Reading the interface of a minibinder against thioredoxin

The starting design is a 93-residue minibinder that lays its fifth strand alongside a strand of its target, thioredoxin. All structures and binding effects here are computed, not measured.

Target sequence: MVKHINQDEFEKEVLNEEGVVVVDFFATWCGPCKMLAPVLDEVQDEMKNVKIVKIDIDENSDKAYEYGVKNIPTIKIFKNGEEITTNVGFVPKNLLKEMIEKTL

Starting binder sequence: EYIKITAFVEEDDEMNLEVEELGDGLIEIEVEGIGGFRMLTKASYVRSATIIKEKDRAKLVLTIERNVITIDAPRKKAERFFDRLVELLEKYQ

Modelled complex:
Amino acid sequence: MVKHINQDEFEKEVLNEEGVVVVDFFATWCGPCKMLAPVLDEVQDEMKNVKIVKIDIDENSDKAYEYGVKNIPTIKIFKNGEEITTNVGFVPKNLLKEMIEKTL
Amino acid sequence: EYIKITAFVEEDDEMNLEVEELGDGLIEIEVEGIGGFRMLTKASYVRSATIIKEKDRAKLVLTIERNVITIDAPRKKAERFFDRLVELLEKYQ
């Protein structure tokens, strides 16, 4: 199961984490976000060398603003605390895995 | 059923990688280089946009209706294109 984090946990769970961290910025009312959720679970199960977390933009608006999240879902991938990849919109499983693999 | 389009934008300052707003949500994407193209579409038809940044280059992956478009470009051009596209997506969604 992909972990939900709040903005107070962001530094520890994402920025201070060594390796690759995938962050899904979502909202509960967002249809495409709901479609992406099981994709994230499947990818986390299949890829043990990446950490995937989710953050709700309605509950964590300061963090969403800080990272310029204007559309949802938005996936940002951090490598050793550095933001290197941003995807706006729904992404199917195969493309998400390819995206993550390019960051490893 | 996806149509795959691949382009490579060279390190020439004259090579265009641009997105323009034409009104009523209509946008034009111009990509010069190997496999370059010009596409007219609506901002609302863009299903996803991805930028993957490397040191001097970046890869853009766009899903627009049935098209999966991959553009390899100089990093600064790719970043400017991505920021402009996302701005238009926000405006028309």
């Amino acid at each position: 199961m992909v972990k939900h984090i709040n903005q107070d946990e962001f530094e520890k769970e994402v920025l201070n984490e060594e390796g690759v961290v995938v962050v899904d910025f979502f909202a509960t009312w967002c249809g495409p976000c709901k479609m992406l959720a099981p994709v994230l679970d499947e990818v986390q199960d299949e890829m043990k060398n990446v950490k995937i977390v989710k953050i709700d933009i309605d509950e964590n608006s300061d963090k969403a603003y800080e990272y310029g999240v204007k559309n949802i879902p938005t996936i940002k991938i951090f490598k050793n605390g550095e933001e290197i990849t941003t995807n706006v919109g729904f992404v199917p499983k195969n493309l998400l895995k390819e995206m993550i693999e390019k960051t490893l | 059923e996806y149509i795959k389009i691949t382009a490579f934008v060279e390190e020439d300052d004259e090579m265009n990688l641009e997105v323009e707003e034409l009104g009523d949500g209509l946008i034009e994407i111009e990509v010069e280089g190997i496999g370059g193209f010009r596409m007219l579409t609506k901002a609302s038809y863009v299903r996803s946009a991805t930028i993957i940044k490397e040191k001097d280059r970046a890869k853009l992956v766009l899903t627009i209706e049935r098209n999966v478009i991959t553009i390899d470009a100089p990093r600064k051009k790719a970043e400017r294109f991505f920021d402009r596209l996302v701005e238009l997506l926000e405006k028309y969604q």

Binder residues A49, I51 and K53 form backbone hydrogen bonds with target V88, T86 and I84, respectively. Along the same strand, S48 rests on target G89, I52 meets target K102, and T50 lies against target N87 and M99. From the binder's first helix, F82 touches target T86, E90 touches target K70, and Q93 hydrogen-bonds to target N71. Each step edits the parent, meaning the best binder so far.

1. Will the target be bound less tightly after K59R? Prediction: No, about equally tightly. On the sixth strand, K59 has no lasting contact with the target, while arginine brings a positive charge near the similarly charged target K102. The edit conserves charge, which may be why little changes. The parent keeps K59.

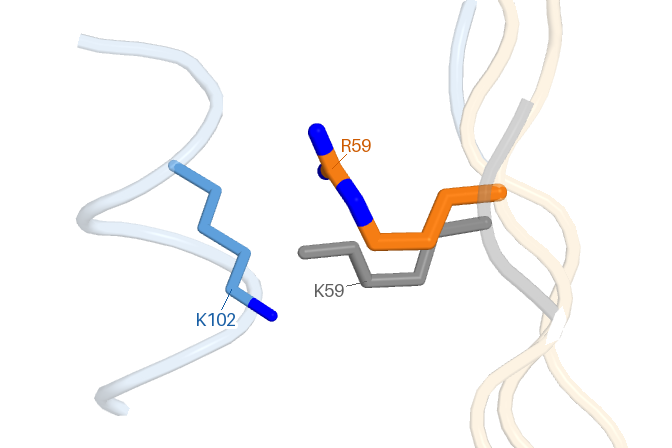
K59R near target K102, with the old side chain in gray, the new one in orange and target residues in blue. The close-ups each come from a single predicted structure, whose polar contacts are dashed; the description keeps to bonds found in a majority of the models.

2. Does the binder bind the target better with T50Y? Prediction: No, far worse. T50 hydrogen-bonds to target N87 while nestling against it and M99. With tyrosine, no reliable binding arrangement emerges. The ring probably cannot fit where a small polar side chain does, and T50 stays.

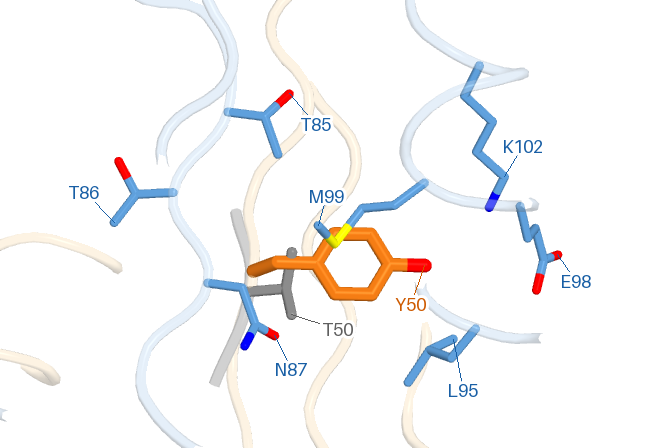
T50Y with target N87, M99 and their neighbors.

3. How would S48V change the binder's engagement with the target? Prediction: It greatly weakens engagement. Serine sits against target G89, but the valine variant cannot be placed with confidence. Glycine allows a close approach, so a branched side chain may force the strands apart. S48 stays.

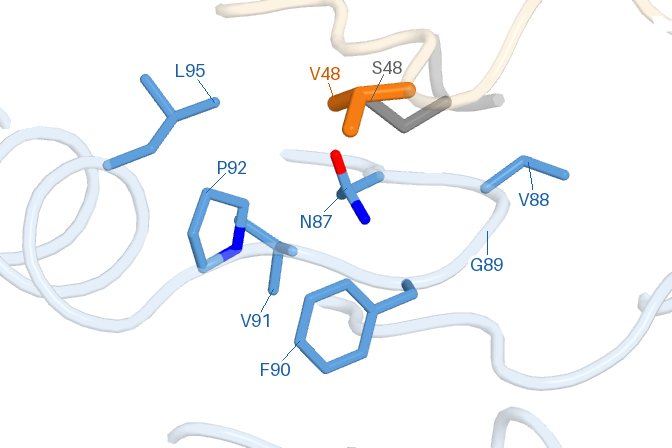
S48V beside target V88, G89 and F90.

4. Will the target be bound less tightly after R47V+E90L? Prediction: No, more tightly. On the fifth strand, arginine and valine alike only graze target V88, G89 and F90. In the helix, leucine keeps glutamate's contact with target K70 and adds target N71, although I52 loses target K102 and Q93 loses its hydrogen bond. Either edit could be responsible, and both are carried forward.

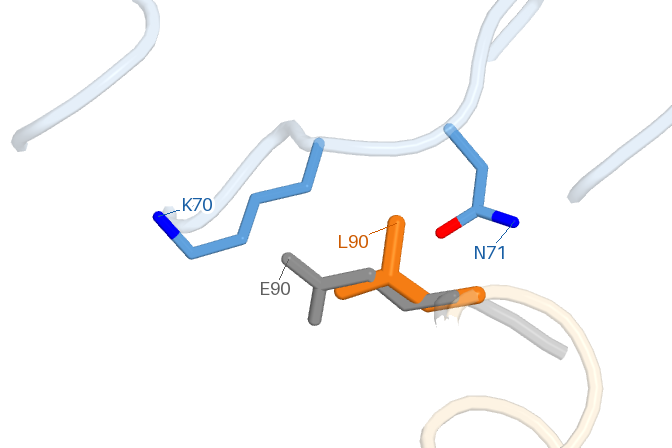
E90L with target K70 and N71.

5. Does the binder bind the target better with I52V? Prediction: No, far worse. I52 now leans on target T85, and shortening it by one carbon leaves the binder without a dependable placement. That extra reach may help hold the paired strands together, so the parent is unchanged.

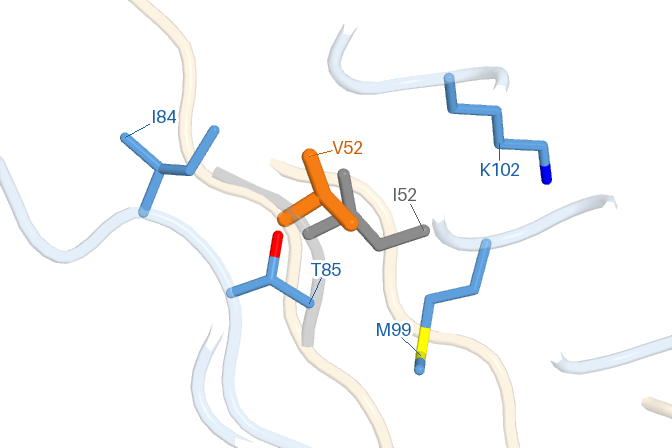
I52V among target I84, T85, M99 and K102.

6. How would K53I change the binder's engagement with the target? Prediction: It weakens engagement sharply. K53 pairs with target I84 through its backbone, which isoleucine could in principle also do, yet the modelled complex becomes uncertain. The contacts do not explain why. K53 stays.

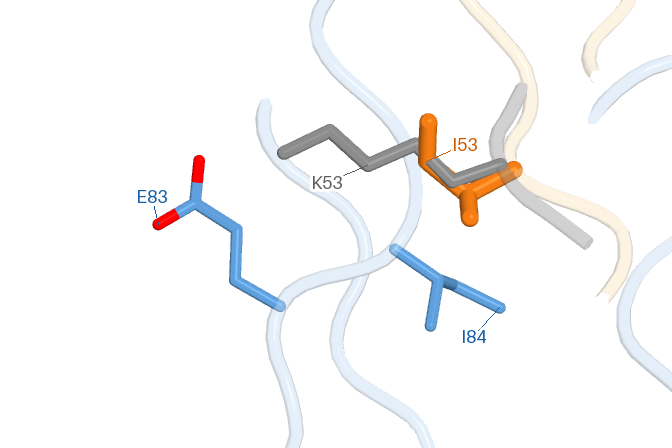
K53I, overlaid on the parent's pose, near target E83 and I84.

7. Will the target be bound less tightly after A49V+I52D? Prediction: Yes, far less tightly. The parent pairs A49 with target V88 and rests I52 on target T85, whereas the variant finds no convincing fit. Valine may crowd the pairing, or aspartate, charged and a poor strand former, may disrupt it. Neither edit is kept.

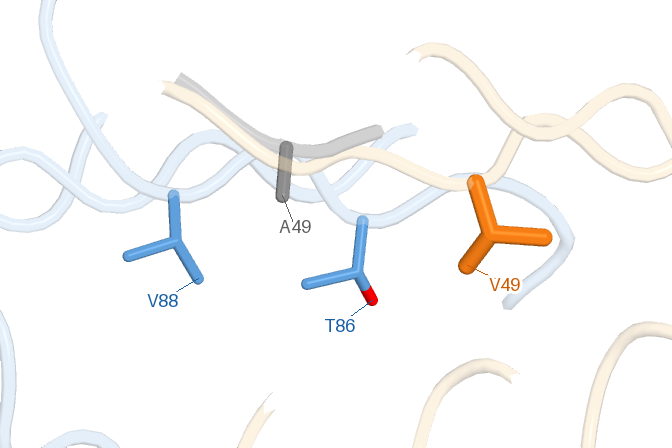
A49V, overlaid on the parent's pose, near target T86 and V88.

8. Does the binder bind the target better with T63L? Prediction: Yes, better. On the sixth strand, threonine only brushes target L95, while leucine settles against target P92. A longer, nonpolar side chain seems to suit this hydrophobic patch. L63 joins the parent.

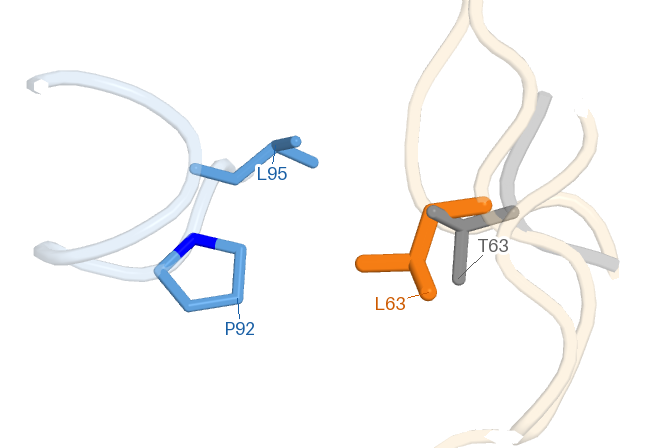
T63L with target P92 and L95.

9. How would K53L+F82A change the binder's engagement with the target? Prediction: It greatly weakens engagement. K53 pairs with target I84 and the F82 ring covers target T86. With both replaced, the binder has no well-defined position. Losing the ring may leave a cavity, but the two effects cannot be separated, and both edits are dropped.

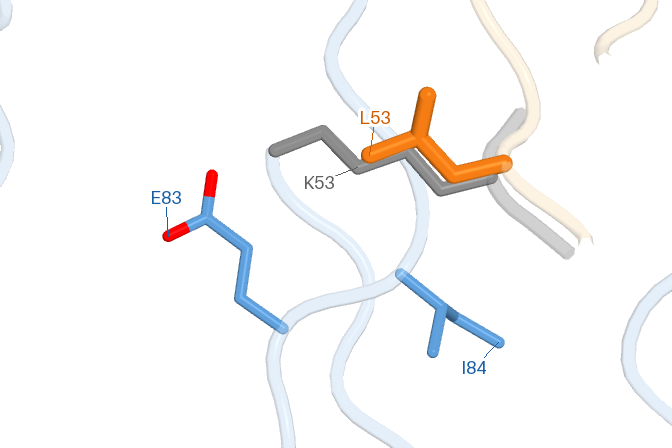
K53L beside target E83 and I84.

10. Will the target be bound less tightly after I51L+L63F? Prediction: Yes, far less tightly. Position 51 keeps its backbone bond to target T86, and position 63 still touches target P92. Elsewhere, K53 gains packing against target I84, while binder V86 loses target V88. These shifts do not readily explain so large a loss. The parent stands.

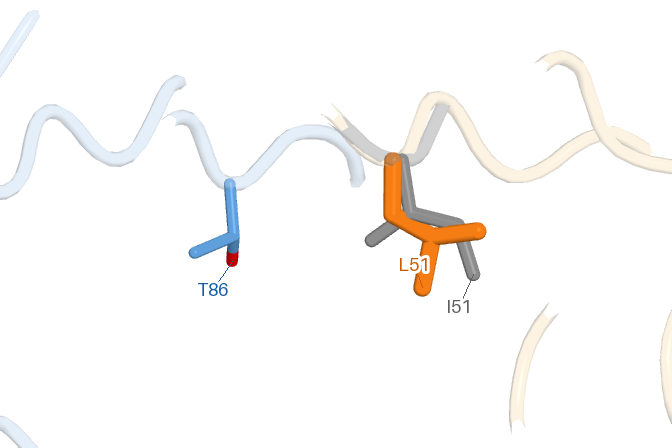
I51L next to target T86.

11. Does the binder bind the target better with E54K+V61I? Prediction: Yes, better. In a loop, E54 has no stable partner, and lysine just reaches target K102. On the sixth strand, isoleucine turns valine's glancing touch on target L95 into real packing, and I52 also regains target K102. Fuller hydrophobic contact is a plausible cause, though neither edit is tested alone. Both are carried forward.

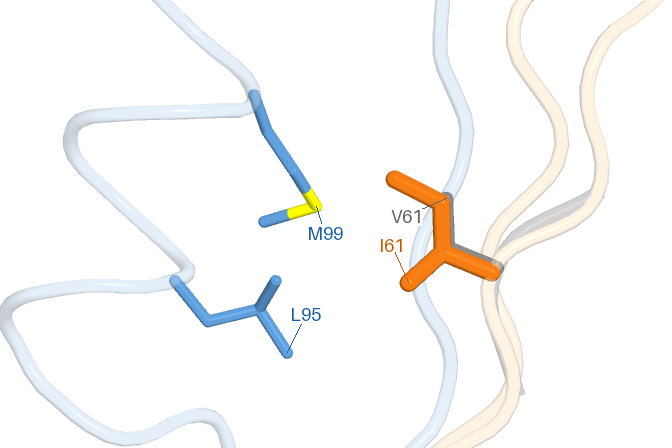
V61I with target L95 and M99.

12. How would Y2N+Q93M change the binder's engagement with the target? Prediction: It weakens engagement severely. Near one end of the chain, asparagine gives up tyrosine's faint contact with target P92. At the other, methionine skims target N71 as glutamine does. Binder V86 loses target V88 and K59 brings its charge near target K102, so the damage may be indirect. Neither edit is kept.

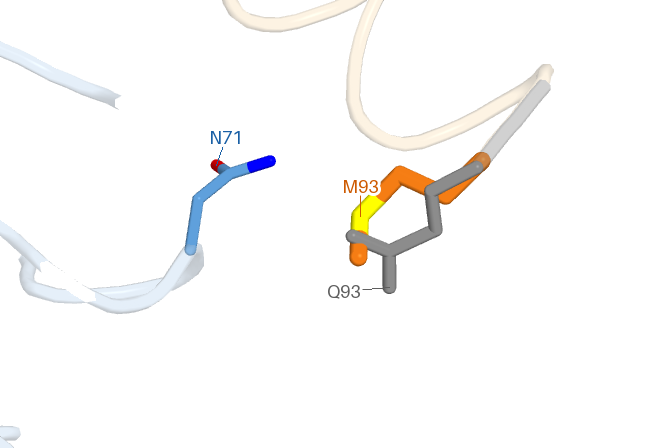
Q93M near target N71.

13. Will the target be bound less tightly after K59I? Prediction: No, more tightly. In this parent K59 lies against target K102, and isoleucine does the same. It probably covers that lysine's hydrocarbon stem without the repulsion of a second positive charge, which arginine in step 1 retains. I59 enters the parent.

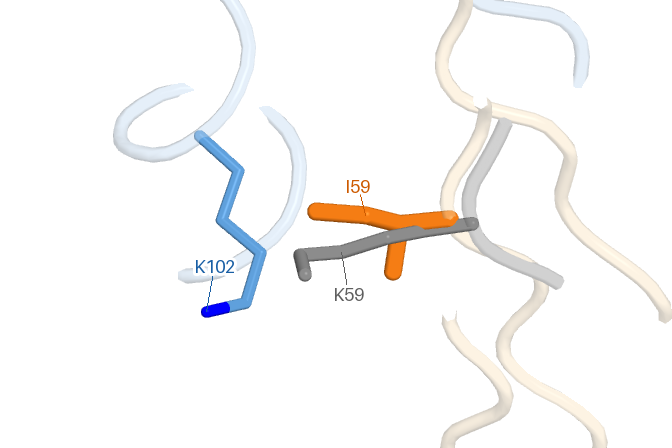
K59I beside target K102.

14. Does the binder bind the target better with I61F? Prediction: No, worse. I61 now touches target K102, and phenylalanine also reaches target L95, E98 and M99. S48 gains a hydrogen bond to the target F90 backbone and I52 meets target M99, but L63 loses target L95. The ring may displace its neighbors, so more contact need not mean a better fit. I61 stays.

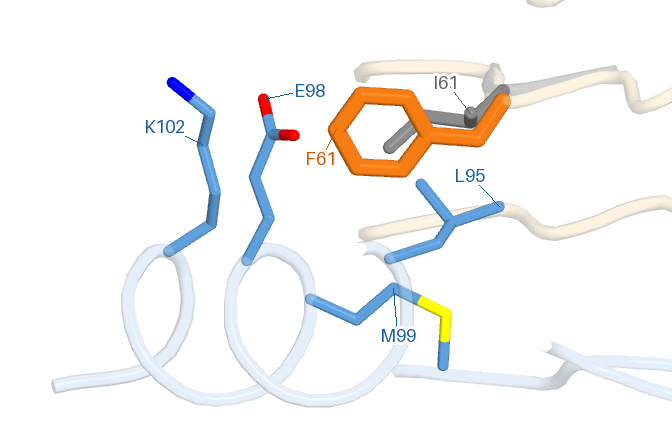
I61F among target L95, E98, M99 and K102.

15. How would L90Q change the binder's engagement with the target? Prediction: It leaves engagement about unchanged. Glutamine keeps leucine's contact with target K70 and adds packing and a hydrogen bond to target N71, while binder V86 loses target V88. These changes may offset each other, or the position may matter little. L90 stays.

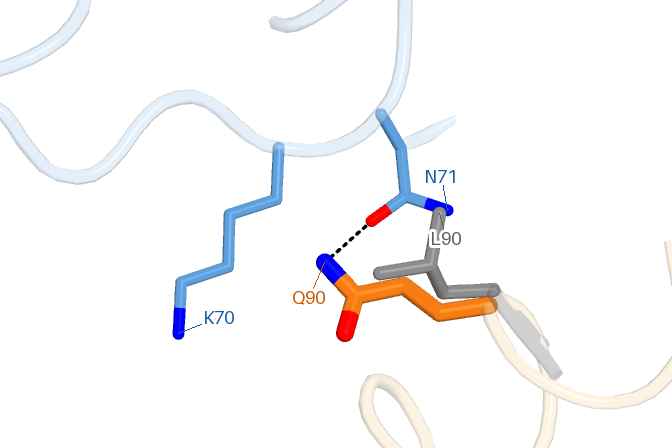
L90Q with target K70 and N71.

16. Will the target be bound less tightly after K54L+L89F? Prediction: Yes, less tightly. K54 now hydrogen-bonds to the backbone of target K102, whereas leucine there holds no contact. In the helix, L89 hardly reaches target N71, while phenylalanine presses on target V88 and G89. I61 also meets target L95. The lost bond or the added bulk could be responsible, and both edits are dropped.

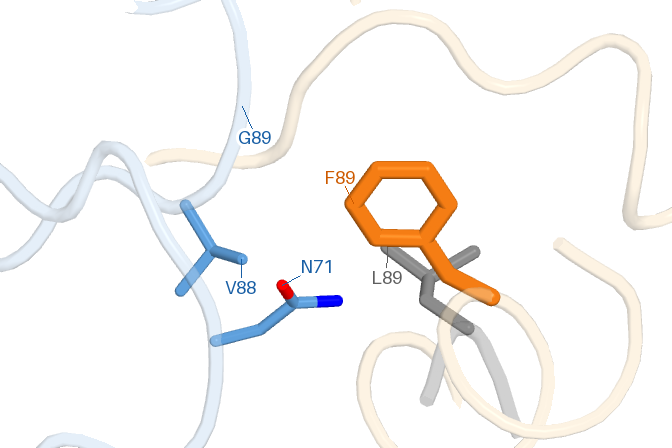
L89F with target N71, V88 and G89.

17. Does the binder bind the target better with S48Y? Prediction: No, far worse. Serine's close fit against target G89 gives way to an uncertain complex. As with valine, a lack of room is the likely reason, and keeping a hydroxyl does not compensate. S48 stays.

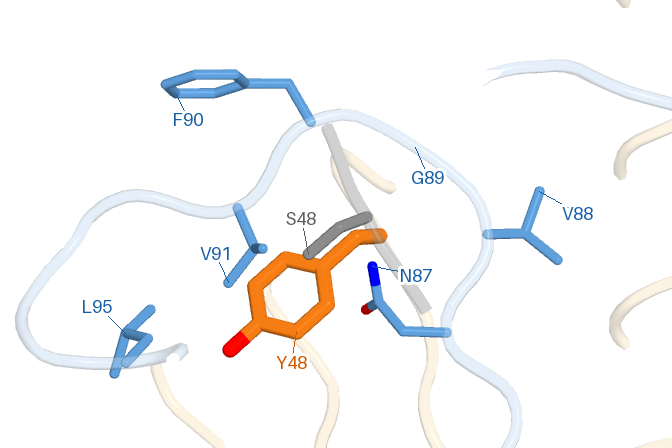
S48Y near target V88, G89 and F90.

18. How would S48W+I51W change the binder's engagement with the target? Prediction: It greatly weakens engagement. The parent sets S48 on target G89 and pairs I51 with target T86, but two tryptophans leave no credible docking. Crowding would fit the other edits at position 48, although I51W may contribute. The parent stands.

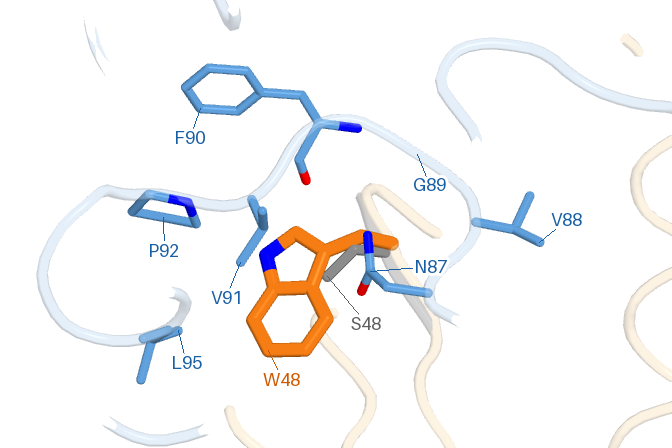
S48W with target residues N87 through P92, and L95.

19. Will the target be bound less tightly after L90E? Prediction: No, about equally tightly. The restored glutamate touches target K70 just as leucine does, and I61 picks up target L95. This suggests that R47V supplies the gain in step 4, though the parent has changed since then. L90 stays.

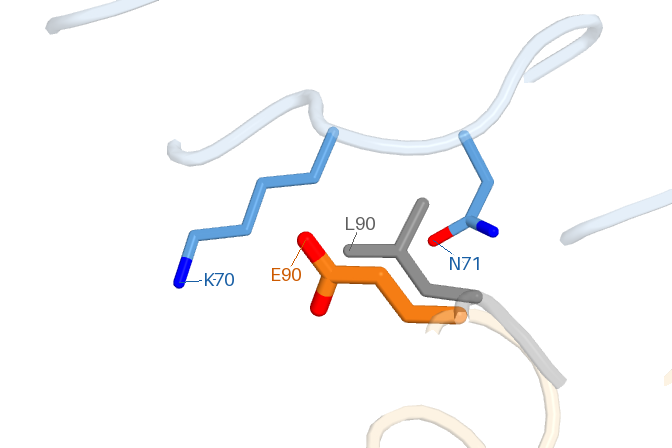
L90E with target K70 and N71.

The best design overall comes from step 13 and carries R47V+E54K+K59I+V61I+T63L+E90L. It is predicted to bind far better than the start, with a confidently modelled interface.

Final binder sequence: EYIKITAFVEEDDEMNLEVEELGDGLIEIEVEGIGGFRMLTKASYVVSATIIKKKDRAILILLIERNVITIDAPRKKAERFFDRLVELLLKYQ

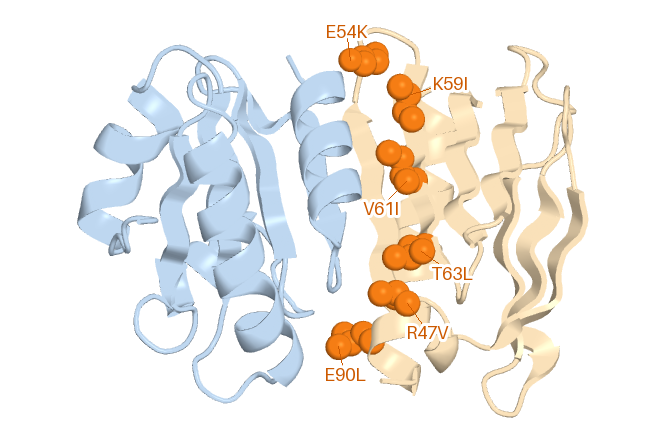
The final complex, with the target in pale blue, the binder in pale orange and side chains that differ from the start as orange spheres.

The predictions favor a binder built around strand pairing, with the backbones of V47, A49, I51 and K53 bonded to target F90, V88, T86 and I84. Side chains along this strand appear tightly constrained: a small serine at 48 facing target G89, a threonine at 50 bonding to target N87, an isoleucine at 52 reaching target T85 and K102, and a lysine at 53.

Beside that strand, they favor medium-sized aliphatic residues, with I59 and I61 against target K102, L63 against target P92 and L95, and V68 against target L95. The best design also bonds K54 to the backbone of target K102 and rests helix residues F82 and V86 on target T86 and V88. Binder position 90 accepts leucine, glutamine or glutamate about equally. The predictions argue against bulk at binder positions 48 and 50, a shorter side chain at 52, a positive charge at 59 and an aromatic ring at 61, even when that ring touches more of the target.